The target is a bacterial Ig domain-containing protein from Actinomycetes.

Target sequence: MSRLIEAQPAALNPALPVTLQVGDVLRLAASGGRVREGSSVELLGIFTEGLVGTDGTVLTPLGAPNTVLFRARVPGQSTVDVVTGDPWRSTRSNSVTVVVT

Starting nanobody, numbered sequentially along its chain: EVQLVESGGGLVKPGGSLRLSCAASGRTFSDLYMAWFRQAPGKEREFVSAINMLNGTDYADSVKGRFTISRDNAKNSLYLQMNSLRAEDTAVYYCAAQYWDIGENSVDFTRYWGQGTLVTVSS

Predicted complex (target, then binder):
Amino acid sequence: MSRLIEAQPAALNPALPVTLQVGDVLRLAASGGRVREGSSVELLGIFTEGLVGTDGTVLTPLGAPNTVLFRARVPGQSTVDVVTGDPWRSTRSNSVTVVVT
Amino acid sequence: EVQLVESGGGLVKPGGSLRLSCAASGRTFSDLYMAWFRQAPGKEREFVSAINMLNGTDYADSVKGRFTISRDNAKNSLYLQMNSLRAEDTAVYYCAAQYWDIGENSVDFTRYWGQGTLVTVSS
């Protein structure tokens, strides 16, 4: 069974890895991302998500893409880089260690 | 590679209006995160407005309510409608685009710039 694990990069403790099981999808609230090291996860894509209001109206998101998805493929360790913020204004980079079991 | 060509600049009196256009080629236009920047003489280039791939818009505080960014994906064109122009809006206006590549460039956004079009607001 695949799980969706969501996180904000700024709220993660950089000293602690994110632990996933094979088949999990990690969603990070970020405008960019890549797998820097290791082969245990793969980048699924960078997306712009809209919100659906209680009246059924789709709210158009502002700015850069806001969702980066990684899938846990095989047990092991990987390092991912993510970028938060708006590339036209200012950005911040974070590295996230991911352990897949 | 993306190529950007601006047009529509000129001389206008304070309180007047201008509409800038930017023609884009070289990549699928609907995949571009586009923006307008401007640079006054002796100053750094500054952000004016941006429009994302879903038509979500953002504006610098100095232009909010006076400028409107839009795009026409069928014409591969970006627009900036500038109303209630002031002397401090005098600058060279640049069209800009970013493309998100899933590969290694997913964290280093490639930026493309036009040559600029001059807007002068003067009595």
């Amino acid at each position: 069974m695949s799980r969706l694990i969501e996180a904000q990069p700024a709220a993660l403790n950089p000293a602690l890895p994110v632990t996933l099981q094979v088949g999990d999808v990690l969603r990070l609230a970020a405008s960019g991302g890549r797998v820097r090291e290791g082969s245990s996860v793969e980048l699924l894509g960078i997306f712009t998500e809209g919100l659906v209001g209680t009246d059924g109206t789709v709210l158009t998101p502002l700015g850069a893409p806001n969702t980066v998805l990684f899938r846990a493929r095989v047990p092991g360790q990987s390092t991912v880089d993510v970028v938060t913020g708006d590339p036209w204004r200012s950005t911040r980079s974070n590295s996230v260690t991911v352990v897949v079991t | 590679e993306v190529q950007l060509v601006e047009s529509g600049g000129g001389l206008v009196k304070p309180g007047g209006s201008l509409r800038l256009s930017c023609a884009a080629s070289g990549r699928t236009f609907s995949d571009l995160y586009m923006a307008w920047f401007r640079q006054a003489p002796g100053k750094e280039r500054e952000f004016v407005s941006a429009i994302n791939m879903l038509n979500g818009t953002d504006y610098a505080d100095s232009v909010k309510g006076r400028f409107t960014i839009s795009r026409d994906n069928a014409k591969n064109s970006l627009y900036l409608q500038m109303n209630s122009l002031r002397a401090e809006d005098t600058a060279v206006y640049y069209c800009a685009a970013q493309y998100w590549d899933i590969g290694e460039n997913s964290v280093d956004f490639t930026r493309y710039w036009g040559q600029g079009t001059l807007v002068t607001v003067s009595s």

All structures and binding effects described here are computed predictions, not measurements.

If A35L/R111Y goes ahead, the starting design is predicted to remain the better binder. The nanobody's A35 and R111 both lie against target W88, and R111 also hydrogen-bonds to the backbone of target P87. The variant cannot be placed reliably on the target. Crowding around W88 is plausible, but neither mutation can be singled out.

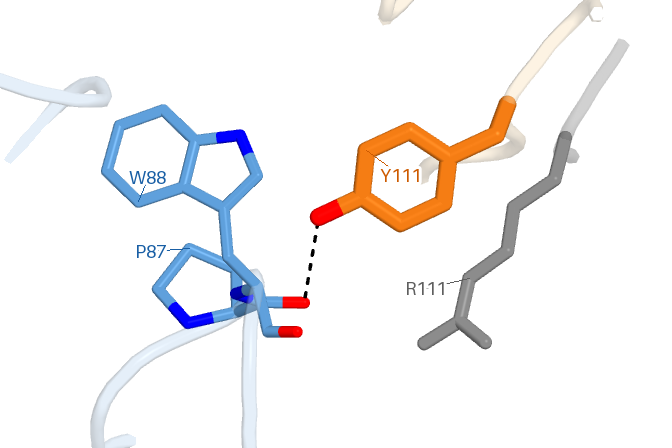
R111Y beside target P87 and W88, with the old side chain in gray, the new one in orange and the target's residues in blue. Only one of the repeated predictions is pictured each time, with dashes for its possible hydrogen bonds; the text follows the consensus of the predictions, so the two can differ.

N52S/W100R is likely a setback. The binder's N52 hydrogen-bonds to the target backbone at P61 and G63, while its W100 bonds to the backbone of target S31 and rests against I46, A64, P65 and P87. Serine has a shorter reach, and arginine brings charge to a largely nonpolar patch. Either could matter, as no dependable model of this complex emerges.

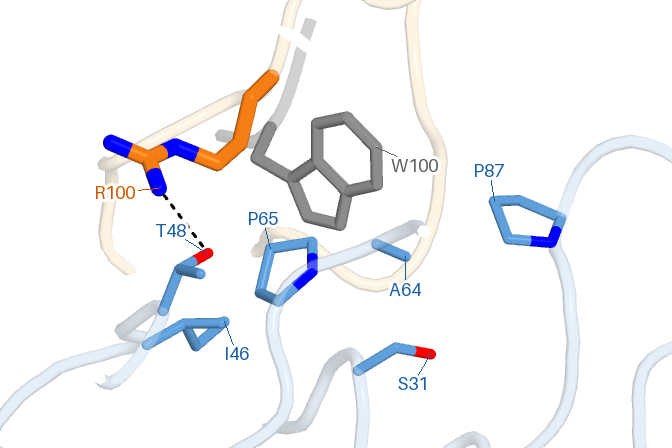
W100R with target S31, I46, A64, P65 and P87.

W100E leaves the nanobody a weaker binder in the prediction, again without a well-defined position on the target. Here the tryptophan is replaced alone. Glutamate can neither cover the same nonpolar surface nor donate the indole's hydrogen bond to target S31, which probably explains the loss.

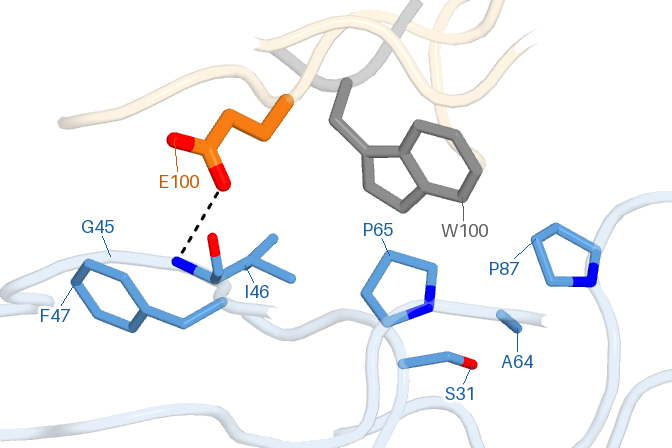
W100E with target S31, I46, A64, P65 and P87.

With Y59N, the binder is expected to grip the target about as well as before, and the starting design stays the current lead. A backbone hydrogen bond from binder Y59 to target R89 gives way to a glancing contact, suggesting that neither this bond nor the ring contributes much.

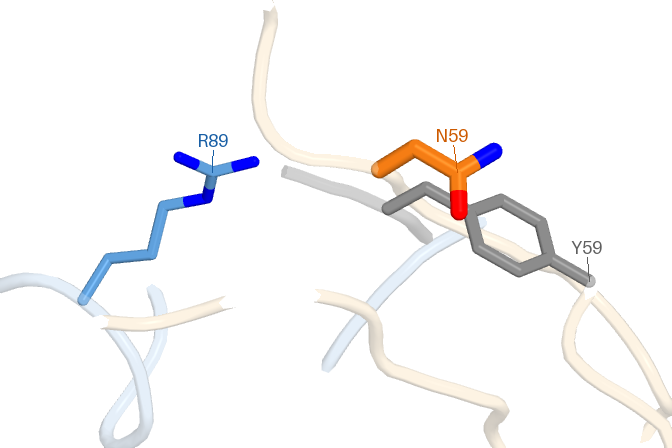
Y59N beside target R89.

If L54F/S106Y goes ahead, the current lead is predicted to be far outperformed, so both mutations are carried forward. In CDR2, L54 lies against target T48 and T60, whereas F54 meets P61, a proline whose ring suits an aromatic partner. In CDR3, S106 only skims the surface, whereas Y106 rests on target R34.

Binder N105 and V107 also gain main-chain hydrogen bonds to target V35 and G33, respectively, and V107 reaches target I46. This pairing with a target strand may help outweigh the contacts lost between binder Y33 and target D86 and between binder F47 and target R89. Each mutation's share is unknown.

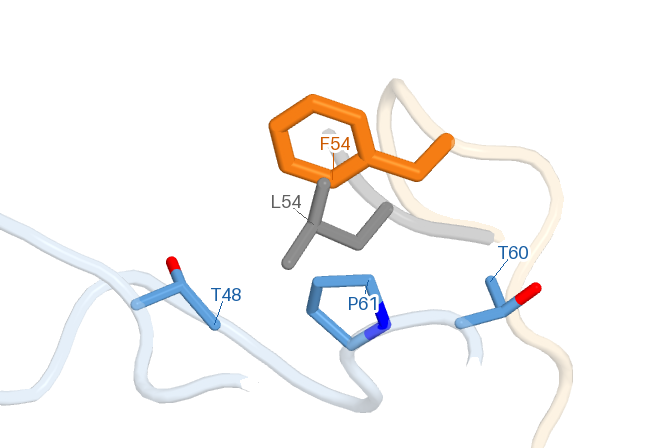
L54F with target T48, T60 and P61.

I102G/N105L is likely a severe setback. In the current lead, I102 only brushes target I46, and N105 pairs with target V35 through its backbone, which leucine could in principle still do. The variant has no reliable bound arrangement, and these contacts do not explain so large a loss. A change in the shape or flexibility of CDR3 is one possibility.

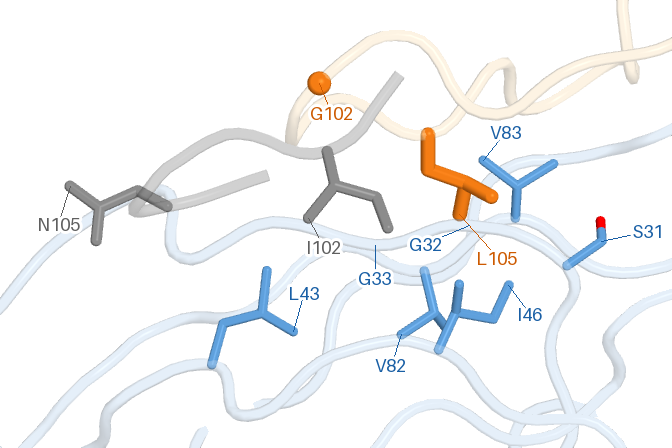
I102G/N105L superimposed on the earlier design's pose, with target G32, G33, L43, I46 and V83.

Q98I/E104D makes the nanobody a stronger predicted binder, and this variant becomes the current lead. Binder I98 gives up glutamine's hydrogen bond to the backbone of target P87 but stays against P87 and W88, whose rings may favor a nonpolar neighbor. Binder position 104 grazes target L43 with either acid. The contacts point more toward position 98, although the mutations are not tested separately.

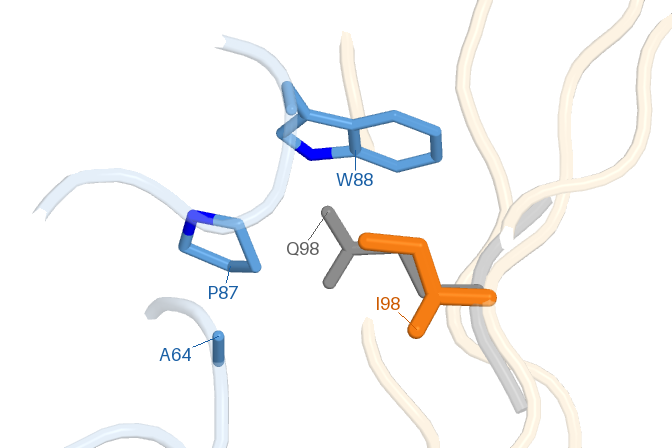
Q98I with target A64, P87 and W88.

With N52Y, the binder is modelled as gripping the target far worse. Tyrosine lies against target G63 and W88, but asparagine's hydrogen bonds to the P61 and G63 backbone are gone. The binder's neighboring M53 and F54 also lose target P65 and P61, respectively, as though the large ring pushes CDR2 out of place.

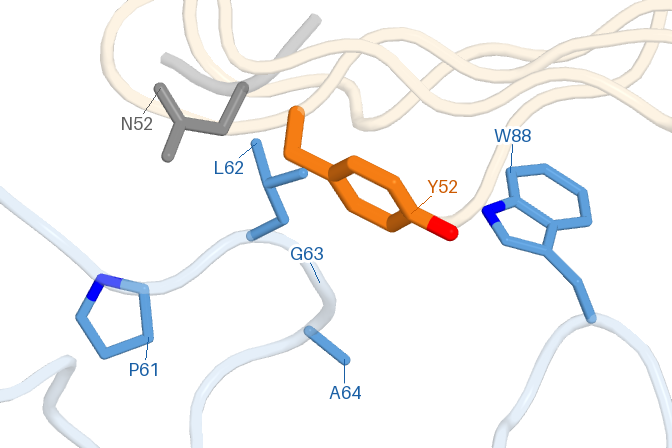
N52Y with target P61, L62, G63, A64 and W88.

If Y33Q goes ahead, the current lead is expected to remain the better binder. Binder Y33 spans target G63, A64 and W88. Glutamine keeps W88 and hydrogen-bonds to the G63 backbone, but binder N52 loses its own bond to G63, and M53 and F54 lose their target prolines. The aromatic ring apparently supports the surrounding contacts in a way that a new hydrogen bond cannot replace.

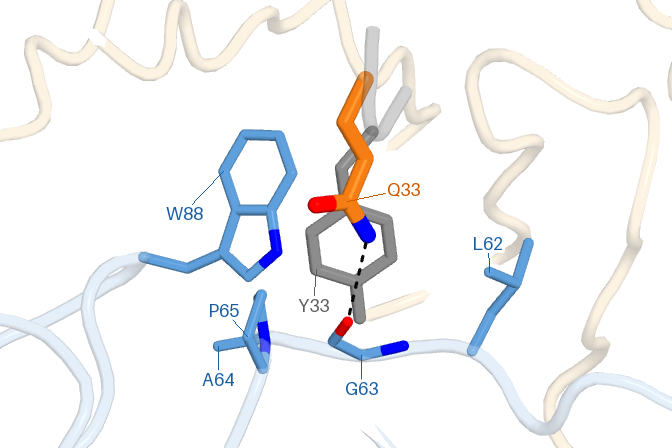
Y33Q with target G63, A64, P65 and W88.

W100R/F109L is likely a major step backward. Binder R100 retains target I46 but loses A64, P65 and the hydrogen bond to S31, while binder L109 retains target P87 but loses S31 and V83. Further along the interface, binder N105 loses its backbone bond to target V35, and binder Y106 leaves target R34. Removing both aromatic side chains seems to unsettle much of CDR3.

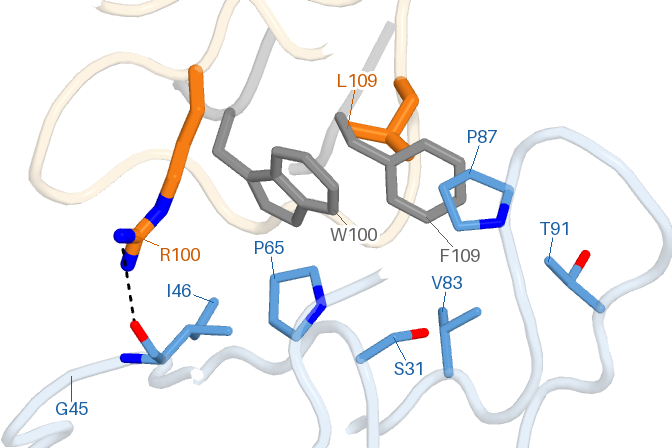
W100R/F109L with target S31, I46, P65, V83 and P87.

I98Y/R111M leaves the nanobody a much weaker binder by prediction. Both new side chains touch target P87 and W88, but methionine lacks arginine's hydrogen bonds to the target backbone at P87 and R89. Binder Y33 also loses target A64 and W88, and binder M53 loses target P65. The bulkier Y98 may displace Y33, though the paired change leaves the cause open.

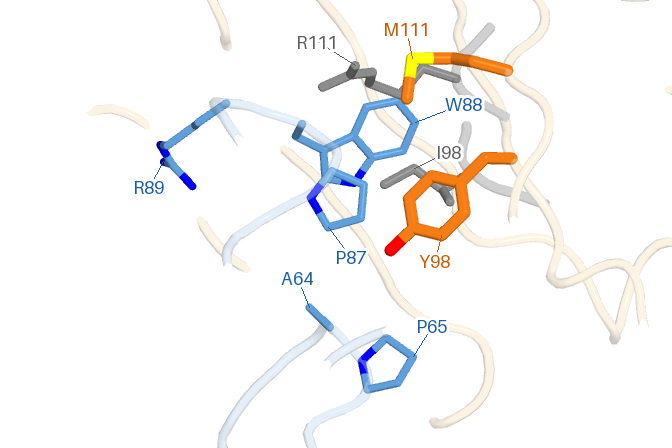
I98Y/R111M with target A64, P65, P87, W88 and R89.

With W100M, the binder's computed grip on the target is far worse. Methionine still reaches target I46 and P65, but gives up A64 and the hydrogen bond to the S31 backbone. Hydrophobicity alone therefore seems insufficient at a site where tryptophan supplies both a broad, flat face and a hydrogen-bond donor.

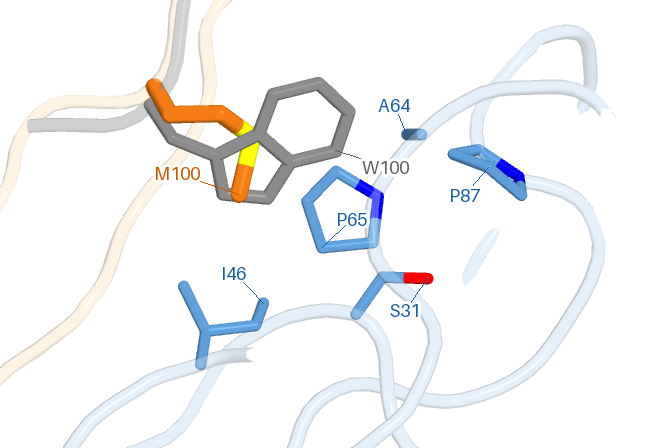
W100M with target S31, I46, A64, P65 and P87.

If W100K/N105L goes ahead, the current lead is predicted to remain the better binder by a wide margin. No trustworthy placement is found, so the fate of the bond between binder position 105 and target V35 is unknown. Losing the indole could be enough, judging by the single mutations at W100, but N105L may also contribute.

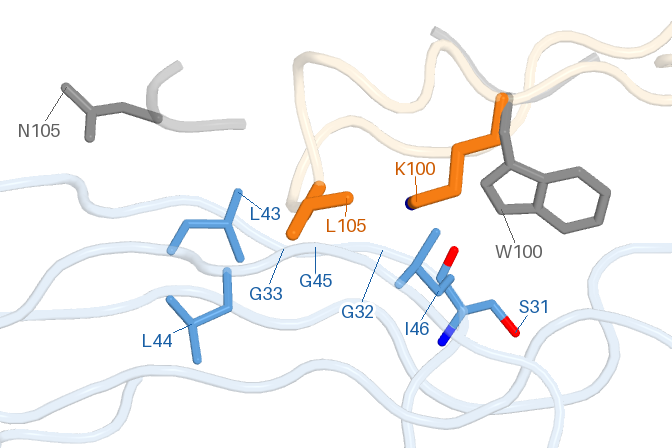
W100K/N105L superimposed on the earlier design's pose, with target S31, G32, G33, L43 and I46.

R111D is likely an improvement, and it joins the current lead. Aspartate stays against target W88 while giving up arginine's hydrogen bonds to the P87 and R89 backbone, so those bonds appear dispensable. Meanwhile binder Y33 regains its contact and hydrogen bond with target D86, along with a backbone hydrogen bond to W88. The shorter, acidic side chain may let this target loop settle closer to Y33.

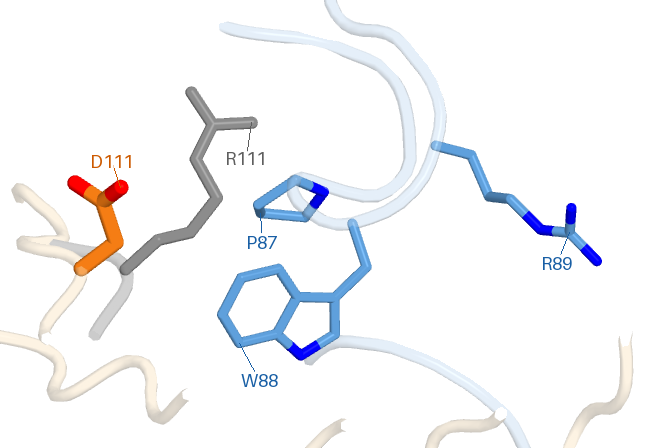
R111D with target P87, W88 and R89.

A35G/N55D leaves the nanobody with weaker predicted binding. Without alanine's methyl group, binder position 35 scarcely reaches target W88, and position 55 loses its faint contact with target T60. Binder Y33 again loses its hydrogen bonds to target D86 and W88. A looser seat for W88 would fit these changes, though the added charge could also play a part.

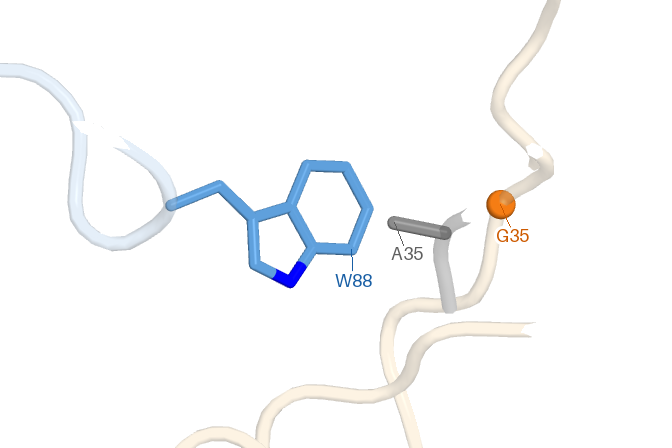
A35G beside target W88.

With N52M, the binder is expected to grip the target far worse. Methionine touches target G63 but cannot reproduce asparagine's hydrogen bonds to the P61 and G63 backbone. Since a flexible chain and a bulky ring both fare badly here, the missing polar bonds are the likeliest common cause.

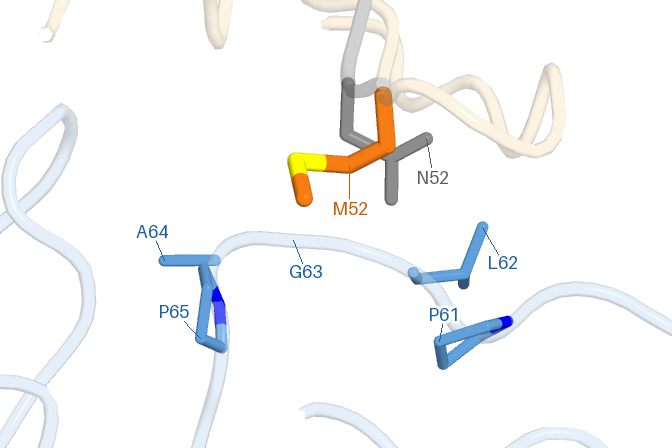
N52M with target P61, L62, G63, A64 and P65.

The best design overall carries L54F/Q98I/E104D/S106Y/R111D. It is predicted to bind far better than the starting nanobody, and its interface is modelled with confidence.

Final sequence: EVQLVESGGGLVKPGGSLRLSCAASGRTFSDLYMAWFRQAPGKEREFVSAINMFNGTDYADSVKGRFTISRDNAKNSLYLQMNSLRAEDTAVYYCAAIYWDIGDNYVDFTDYWGQGTLVTVSS

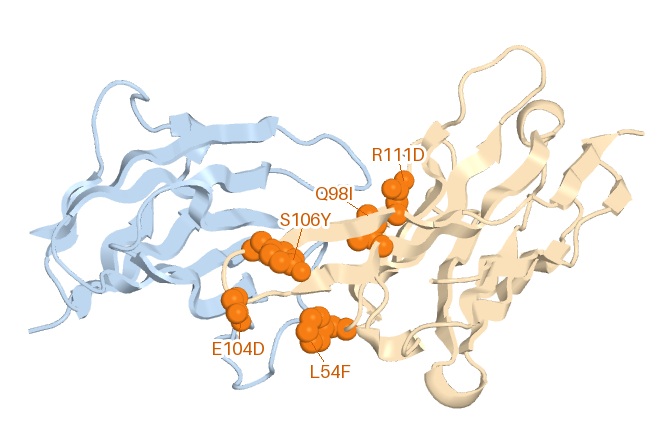
The whole final complex, with the target in pale blue, the binder in pale orange and the side chains that differ from the start as orange spheres.

The predictions favor a binder that encloses target W88 in a close-fitting, mostly nonpolar pocket, formed here by the nanobody's Y33, A35, F37, F47, A96, I98, D111 and W113. Tyrosine is preferred to glutamine at 33, and aspartate to arginine at 111. Alanine at 35 and isoleucine at 98 also look suitable, although that evidence comes from paired mutations.

Along the target loop from P61 to P65, the models favor a compact hydrogen-bonding amide at binder position 52, with nonpolar M53 and F54 covering the prolines. The patch around target S31, I46, A64 and P65 calls for tryptophan at binder position 100, with the aromatic F109 nearby on target V83 and P87. At the target strand from G33 to V35, the favored design pairs through the backbone of its N105 and V107, and meets target R34 with the ring of Y106 and a salt bridge from D108.

The predictions argue most clearly against replacing binder W100 with a charged or flexible side chain, trading N52 for a larger, less polar residue, or removing the ring at position 33.